Client: What chemical problem does this site on SarT, an HTH-type transcriptional regulator from Staphylococcus aureus, pose for a nanobody?

The target is: MNDLKSKSNIKLMKRVLTTYELRKYLKKYFCLTLDNYLVLAYLDVFKNDEGKYFMRDIISYIGIDQSRIVKSVKELSKKGYLNKCRDPHDSRNVIIVVSVKQHNYIKNLLSEININET

The starting nanobody is: DVQLVESGGGLVQAGGSLRLSCAASGFDIEDYPVYWGRQAPGKGREWVSGIRNPAGETAYASSVKGRFTISRDNAKNTLYLQMNNLKPEDTALYYCARVRITLGGVRYWGQGTQVTVSS

The predicted pose of the binder on its target:
């Protein structure tokens, strides 16, 4: 019983430590936050042919404060990873637009982040 | 097929300048995060300078900030490092890189170009 809990806690602790290493790597080499990373990872995982994403879907999936996602999208837009615009059918909606070149850069960046243990 | 070829190294006196070039082939340099690293004799690899994002933001290690300038020419598919006010501690093998070295990962870096700074 306690041995299985100890192994589970060690595994969780290693995942948390890996996240801190990721944060250090992102900051040092790319000037990115973990919130920035989550948005970029979403765009890569849920890549679609149109390269368009609703802000609300990103917020809903990631599940952290809306204001943090909005701030992160603004930062990423300034850094050239994505663009945003208002939905022409409903100006309250923000659409994230990712070109093919931007998507390729995101994919290549995420593949460079190798925090695997072997 | 993917190649990175560094050039422009040499022997220079302290306070001097050198400009390094890294010619890339087999991929477009603008589509990947790219950086310069260096390795002094008997030491580990040190990240020196990189182009961090698609907007072209540059970054520098504190040891070289203000003295080194990274740039790229996408039409020539080439990355540059302008090194001014060189110091003996800048003596190293300088290399450009596309992918950080990881266990089990694909890694692309050049053979490097030697920079030797005499006092």
């Amino acid at each position: 019983m306690n041995d299985l809990k100890s192994k589970s806690n060690i595994k969780l602790m290693k995942r948390v430590l890996t996240t801190y290493e990721l944060r250090k790597y992102l900051k040092k080499y790319f000037c990115l936050t973990l919130d920035n990373y989550l948005v970029l990872a979403y765009l890569d995982v849920f890549k679609n042919d149109e390269g368009k994403y609703f802000m609300r879907d990103i917020i809903s999936y990631i599940g952290i404060d809306q204001s943090r996602i909005v701030k992160s999208v603004k930062e990423l837009s300034k850094k050239g990873y994505l663009n945003k615009c208002r939905d022409p059918h409903d100006s309250r909606n923000v659409i994230i637009v990712v070109s093919v070149k931007q998507h390729n850069y995101i994919k290549n960046l995420l593949s460079e982040i190798n925090i695997n243990e072997t | 097929d993917v190649q990175l070829v560094e050039s422009g190294g040499g022997l220079v006196q302290a306070g001097g300048s050198l400009r390094l070039s890294c010619a890339a082939s087999g991929f477009d340099i603008e589509d990947y995060p790219v950086y310069w690293g260096r390795q002094a004799p008997g030491k580990g690899r040190e990240w020196v300078s990189g182009i961090r994002n698609p907007a072209g933001e540059t970054a520098y290690a504190s040891s070289v900030k203000g003295r080194f300038t990274i740039s790229r020419d996408n039409a020539k598919n080439t990355l540059y490092l302008q090194m001014n006010n060189l110091k003996p501690e800048d003596t190293a093998l300088y290399y450009c890189a596309r992918v950080r070295i990881t266990l089990g990962g694909v890694r692309y870096w050049g053979q490097g170009t030697q920079v030797t700074v005499s006092s």

Consultant: The site mixes aromatic and aliphatic side chains with lysines and glutamates, so a binder must cover greasy surface while accommodating nearby charges. All structures and binding effects here are computed predictions, not laboratory measurements. Numbering is sequential along each chain, rather than by an antibody scheme.

Client: What does Arg52→Ile + Thr58→Lys + Leu103→Arg in the binder do?

Consultant: The modelled interaction gets much stronger, making this mutant the current lead. In CDR2, Arg52 hydrogen-bonds to the backbone of target Lys28 and lies against Tyr29, Phe30 and Cys31. Ile52 keeps the Phe30 and Cys31 contacts and adds a backbone hydrogen bond to target Tyr81. A compact hydrophobe plausibly suits this patch, though no mutation is isolated. Position 58 makes no lasting contact either way, and Arg103 in CDR3 only grazes the target.

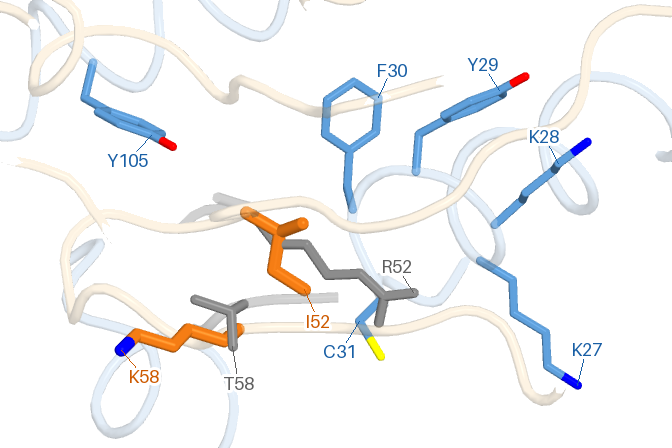
Arg52→Ile + Thr58→Lys near target Phe30 and Cys31, with old side chains gray, new ones orange and target residues blue. Throughout, dashed lines are the polar contacts of just the one model drawn; a bond that most other predictions lack is treated as absent in the text.

Client: What about Pro33→Ala + Glu57→Ser + Val99→Ile?

Consultant: Predicted binding is about the same, so the current lead stays. In CDR1, Ala33 still touches target Phe30 but trades proline's packing against Tyr105 and Leu109 for a backbone hydrogen bond to Tyr105. Ser57 loses the salt bridge to target Lys79, while Ile99, like valine, rests on target Tyr29. Gains and losses may cancel.

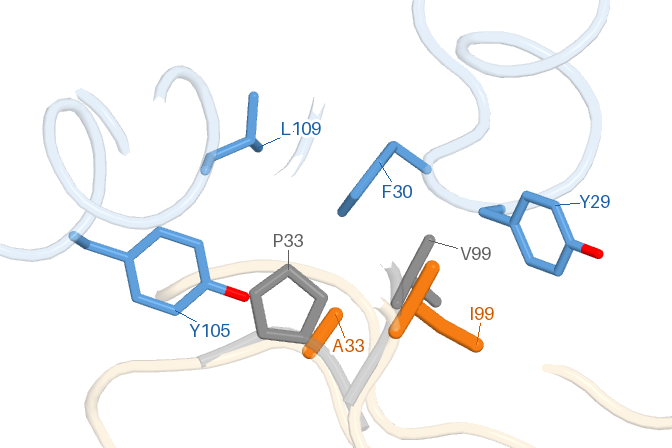
Pro33→Ala + Val99→Ile with target Tyr29, Phe30 and Tyr105.

Client: And Asp31→Val + Ile52→Phe + Pro54→Asp?

Consultant: The modelled interaction is far weaker, with no reliable placement of the binder. Valine cannot keep Asp31's salt bridge to target Lys101, phenylalanine may crowd target Phe30, and aspartate puts charge where Pro54 meets target Gly80, Tyr81 and Tyr105. Any of these could be responsible.

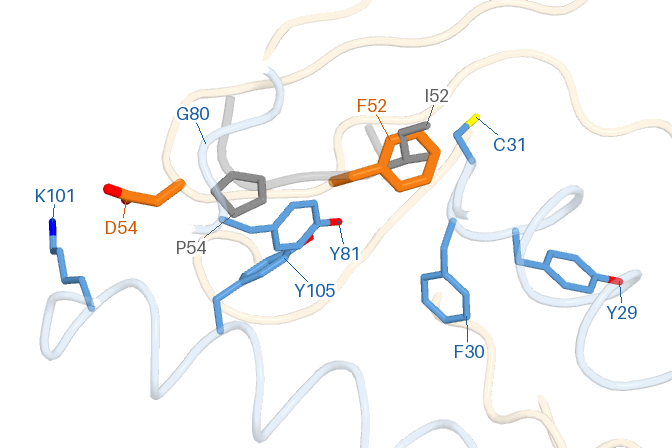
Ile52→Phe + Pro54→Asp with target Phe30, Tyr81 and Tyr105.

Client: How does Pro33→Phe + Pro54→Phe + Glu57→Tyr fare?

Consultant: It greatly weakens the modelled interaction, and no trustworthy complex emerges. Both prolines sit against target Tyr105 in the current lead, so large rings may not fit. Tyrosine also removes the charge that pairs with target Lys79.

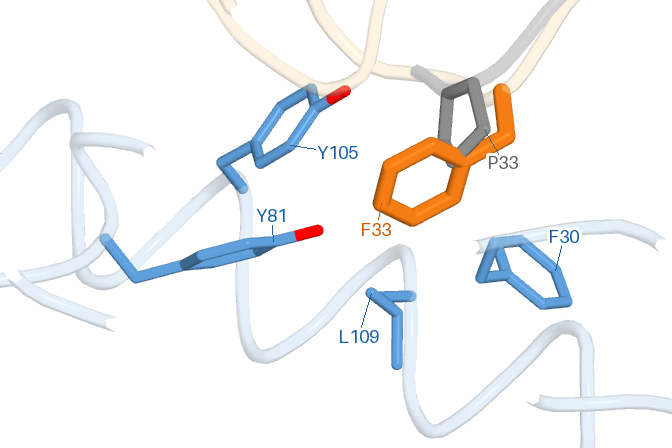
Pro33→Phe with target Phe30, Tyr81, Tyr105 and Leu109.

Client: What happens with Asp31→Tyr + Ile101→His + Arg103→Ser?

Consultant: The modelled interaction weakens. Ile101 in CDR3 nestles against target Tyr25, Phe30 and Ile113, pairing its backbone with those of Glu112 and Asn114. His101 instead hydrogen-bonds to target Ser111 and Glu112. Tyr31 touches target Lys101, but the salt bridges from binder positions 30 and 31 disappear. Ser103's new hydrogen bond to target Asn114 apparently cannot compensate.

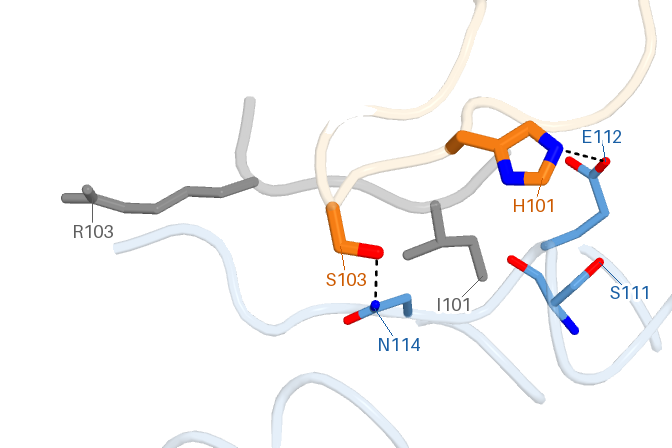
Ile101→His + Arg103→Ser near target Ser111, Glu112 and Asn114, with the old binder overlaid on the new pose.

Client: And Glu30→Phe + Asp31→Glu + Pro33→Arg, all in CDR1?

Consultant: Predicted binding gets weaker, and the binder shifts. Phe30 of the binder cannot form a salt bridge with target Lys101, and Glu31 leaves that lysine for target Asn104. Arg33 gains a salt bridge to target Glu112, but binder Trp47 and Ile52 lose contact with target Tyr29 and Phe30, respectively. The added charge pairing may come at the expense of fit.

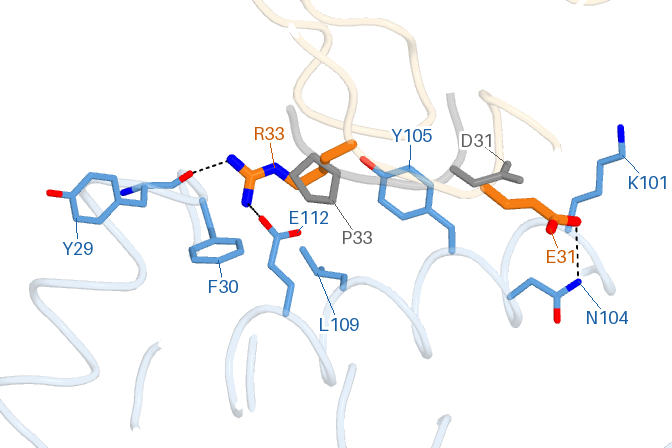
Pro33→Arg + Asp31→Glu with target Lys101, Asn104 and Glu112.

Client: What comes of Ile52→Gln + Glu57→Trp + Gly105→Leu?

Consultant: A much weaker modelled interaction. Gln52 hydrogen-bonds to the backbone of target Tyr29 but leaves Cys31. Trp57 lies along target Lys78 and Lys79 without the former salt bridge, and binder Leu105 reaches target Tyr25. A polar amide may suit isoleucine's patch poorly, although the other mutations could contribute.

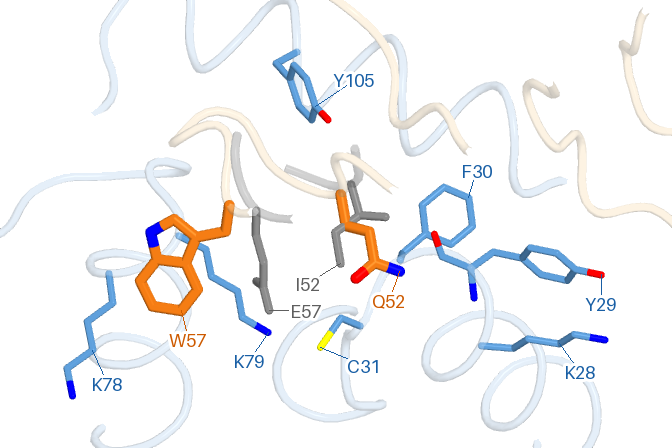
Ile52→Gln + Glu57→Trp with target Tyr29, Cys31, Lys78 and Lys79.

Client: How about Ile101→His + Thr102→His?

Consultant: The modelled interaction gets weaker. In a shifted pose, His101 abandons isoleucine's hydrophobic contacts and backbone pairing for target Lys107, and binder Arg98 loses its salt bridge to target Glu112. Position 102 only brushes the target either way, so losing Ile101 is the likelier cause.

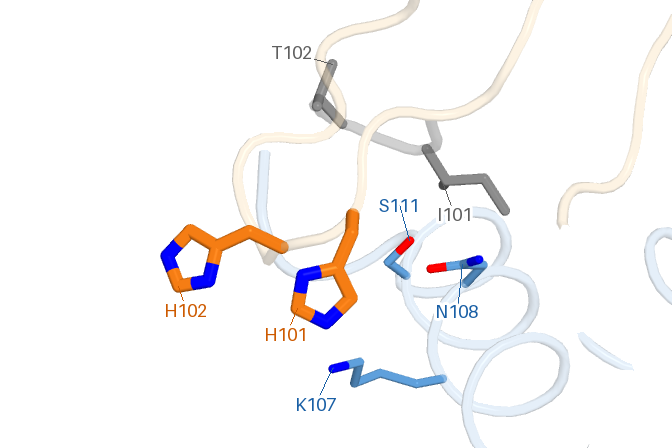
Ile101→His + Thr102→His near target Lys107 and Ser111, with the old binder overlaid on the new pose.

Client: What does Asp31→Gly + Pro33→Ala + Val99→Ile do?

Consultant: It slightly strengthens the modelled interaction and becomes the current lead. Gly31 gives up the salt bridge to target Lys101 but keeps the backbone hydrogen bond to Asn108. Ala33 again bonds through its backbone to target Tyr105, and Ile99 stays on target Tyr29. The contacts do not clearly explain the gain.

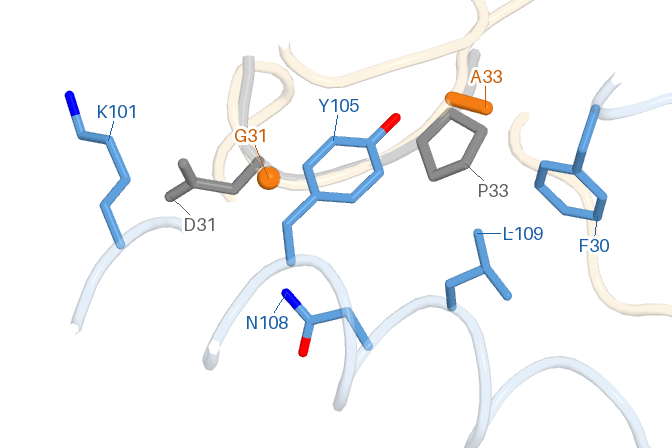
Pro33→Ala + Asp31→Gly with target Lys101, Tyr105 and Asn108.

Client: And Tyr32→Met + Thr102→Tyr + Gly105→Leu?

Consultant: Predicted binding weakens. Met32 preserves contact with target Asn108, Tyr102 settles against target Glu112, and Leu105 finds no stable partner. The binder moves, separating its Tyr35 from target Tyr29 and breaking the salt bridge from its Arg98 to Glu112. Extra bulk in CDR3 may drive that movement.

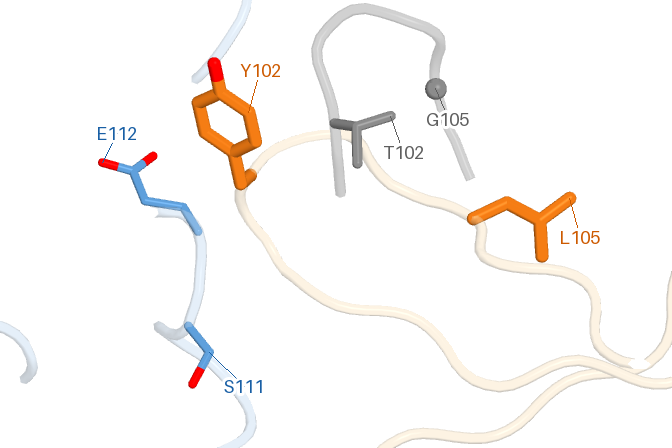
Thr102→Tyr + Gly105→Leu near target Ser111 and Glu112, with the old binder overlaid on the new pose.

Client: What about Asn53→Ser + Ile99→Val + Arg103→Ala?

Consultant: The modelled interaction is essentially unchanged, and the current lead stands. Ser53 keeps asparagine's contacts with target Lys79 and Tyr81 while adding hydrogen bonds to Lys79 and Tyr105. Val99 still meets target Tyr29. Ala103 loses arginine's salt bridge to target Glu21, which seems either dispensable or offset.

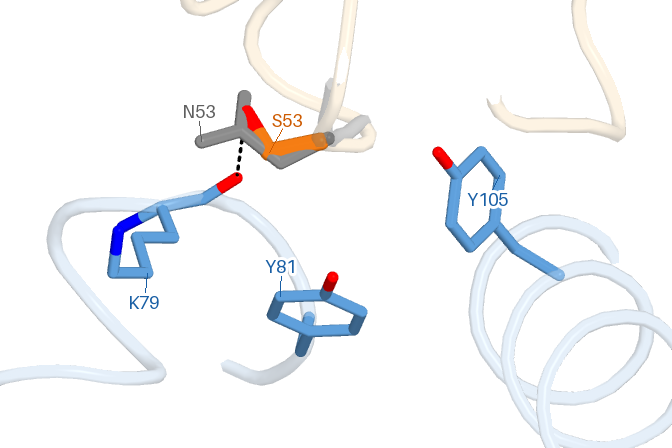
Asn53→Ser with target Lys79, Tyr81 and Tyr105.

Client: How does Gly31→Asp + Arg103→Ala fare?

Consultant: The modelled interaction gets slightly stronger, and this mutant is now the current lead. Asp31 restores the salt bridge to target Lys101. Ala103 exchanges the bridge to target Glu21 for backbone pairing with Glu117. Either mutation could supply the benefit.

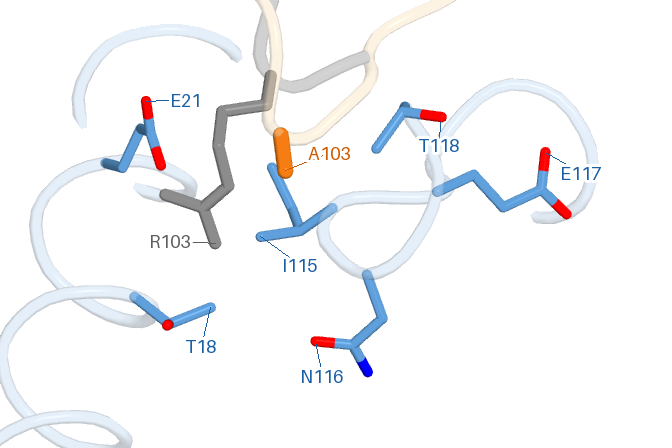
Arg103→Ala with target Glu21 and Glu117.

Client: And Asp31→Gly + Ile52→Thr + Glu57→Ser?

Consultant: Predicted binding is much weaker. Salt bridges to target Lys101 and Lys79 go, while Thr52 touches target Phe30 and Cys31 as isoleucine does. Gly31 and Ser57 are each tolerated in other mutants, which casts suspicion on threonine's smaller, more polar side chain, though losing both charges together may also matter.

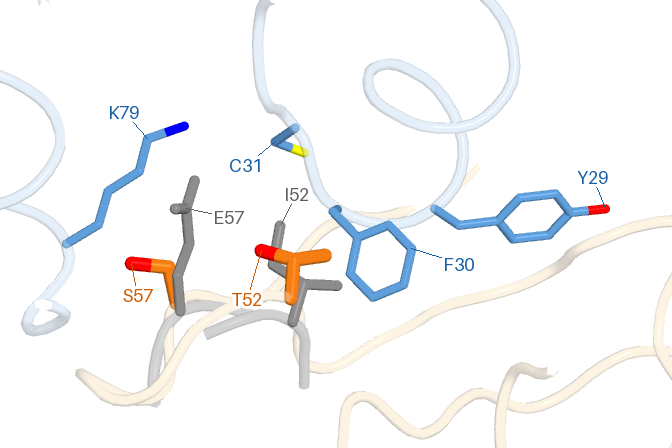
Ile52→Thr + Glu57→Ser with target Phe30, Cys31 and Lys79.

Client: What happens with Ala33→Pro + Ile52→Leu + Ile99→Val?

Consultant: The modelled interaction weakens sharply. Leu52 touches target Phe30 but loses Cys31, Pro33 lacks alanine's backbone hydrogen bond to target Tyr105, and Val99 meets target Tyr29 and Phe30. Pro33 and Val99 both serve well in an earlier lead, suggesting that isoleucine's branching at 52 matters beyond hydrophobicity.

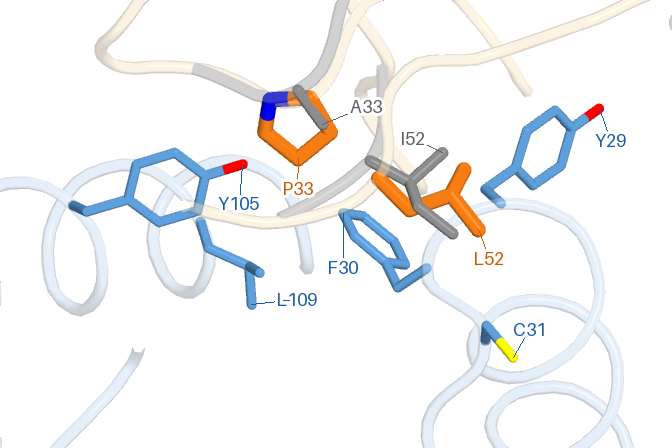
Ile52→Leu + Ala33→Pro with target Phe30, Cys31 and Tyr105.

Client: Which design is best overall?

Consultant: The current lead, whose modelled interaction is far stronger than the start's. It carries Pro33→Ala + Arg52→Ile + Thr58→Lys + Val99→Ile + Leu103→Ala.

Its sequence is: DVQLVESGGGLVQAGGSLRLSCAASGFDIEDYAVYWGRQAPGKGREWVSGIINPAGEKAYASSVKGRFTISRDNAKNTLYLQMNNLKPEDTALYYCARIRITAGGVRYWGQGTQVTVSS

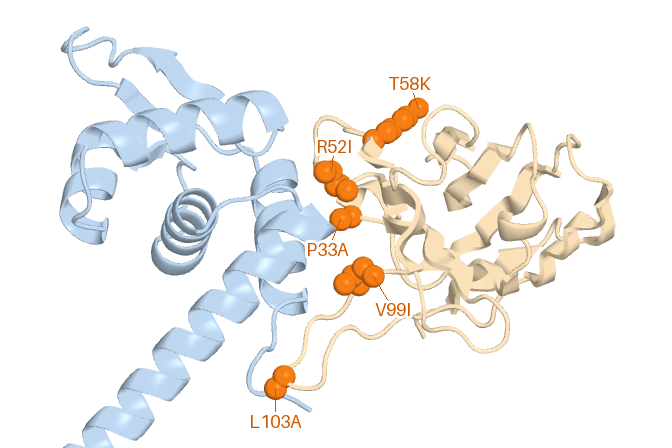
The final complex, with the target pale blue, the binder pale orange and side chains that differ from the start as orange spheres.

Client: So what does this target want from a binder?

Consultant: The predictions favor isoleucine at binder position 52, against target Phe30 and Cys31, and at 101, against target Tyr25, Ile113 and Ile115 with its backbone paired. They favor compact residues near target Tyr105, namely alanine or proline at 33 and proline at 54, while binder Tyr35, Trp47, Ile99 and Val106 cover target Tyr29.

Around that core, binder Glu30 and Asp31 pair with target Lys101, Glu57 with target Lys79, Arg98 with target Glu112, and Arg100 with target Glu117, though some salt bridges appear individually expendable. The predictions argue against polar or differently shaped residues at 52, histidine at 101, and added bulk at 33, 54, 102 or 105. Because the mutations come in groups, each preference remains an inference.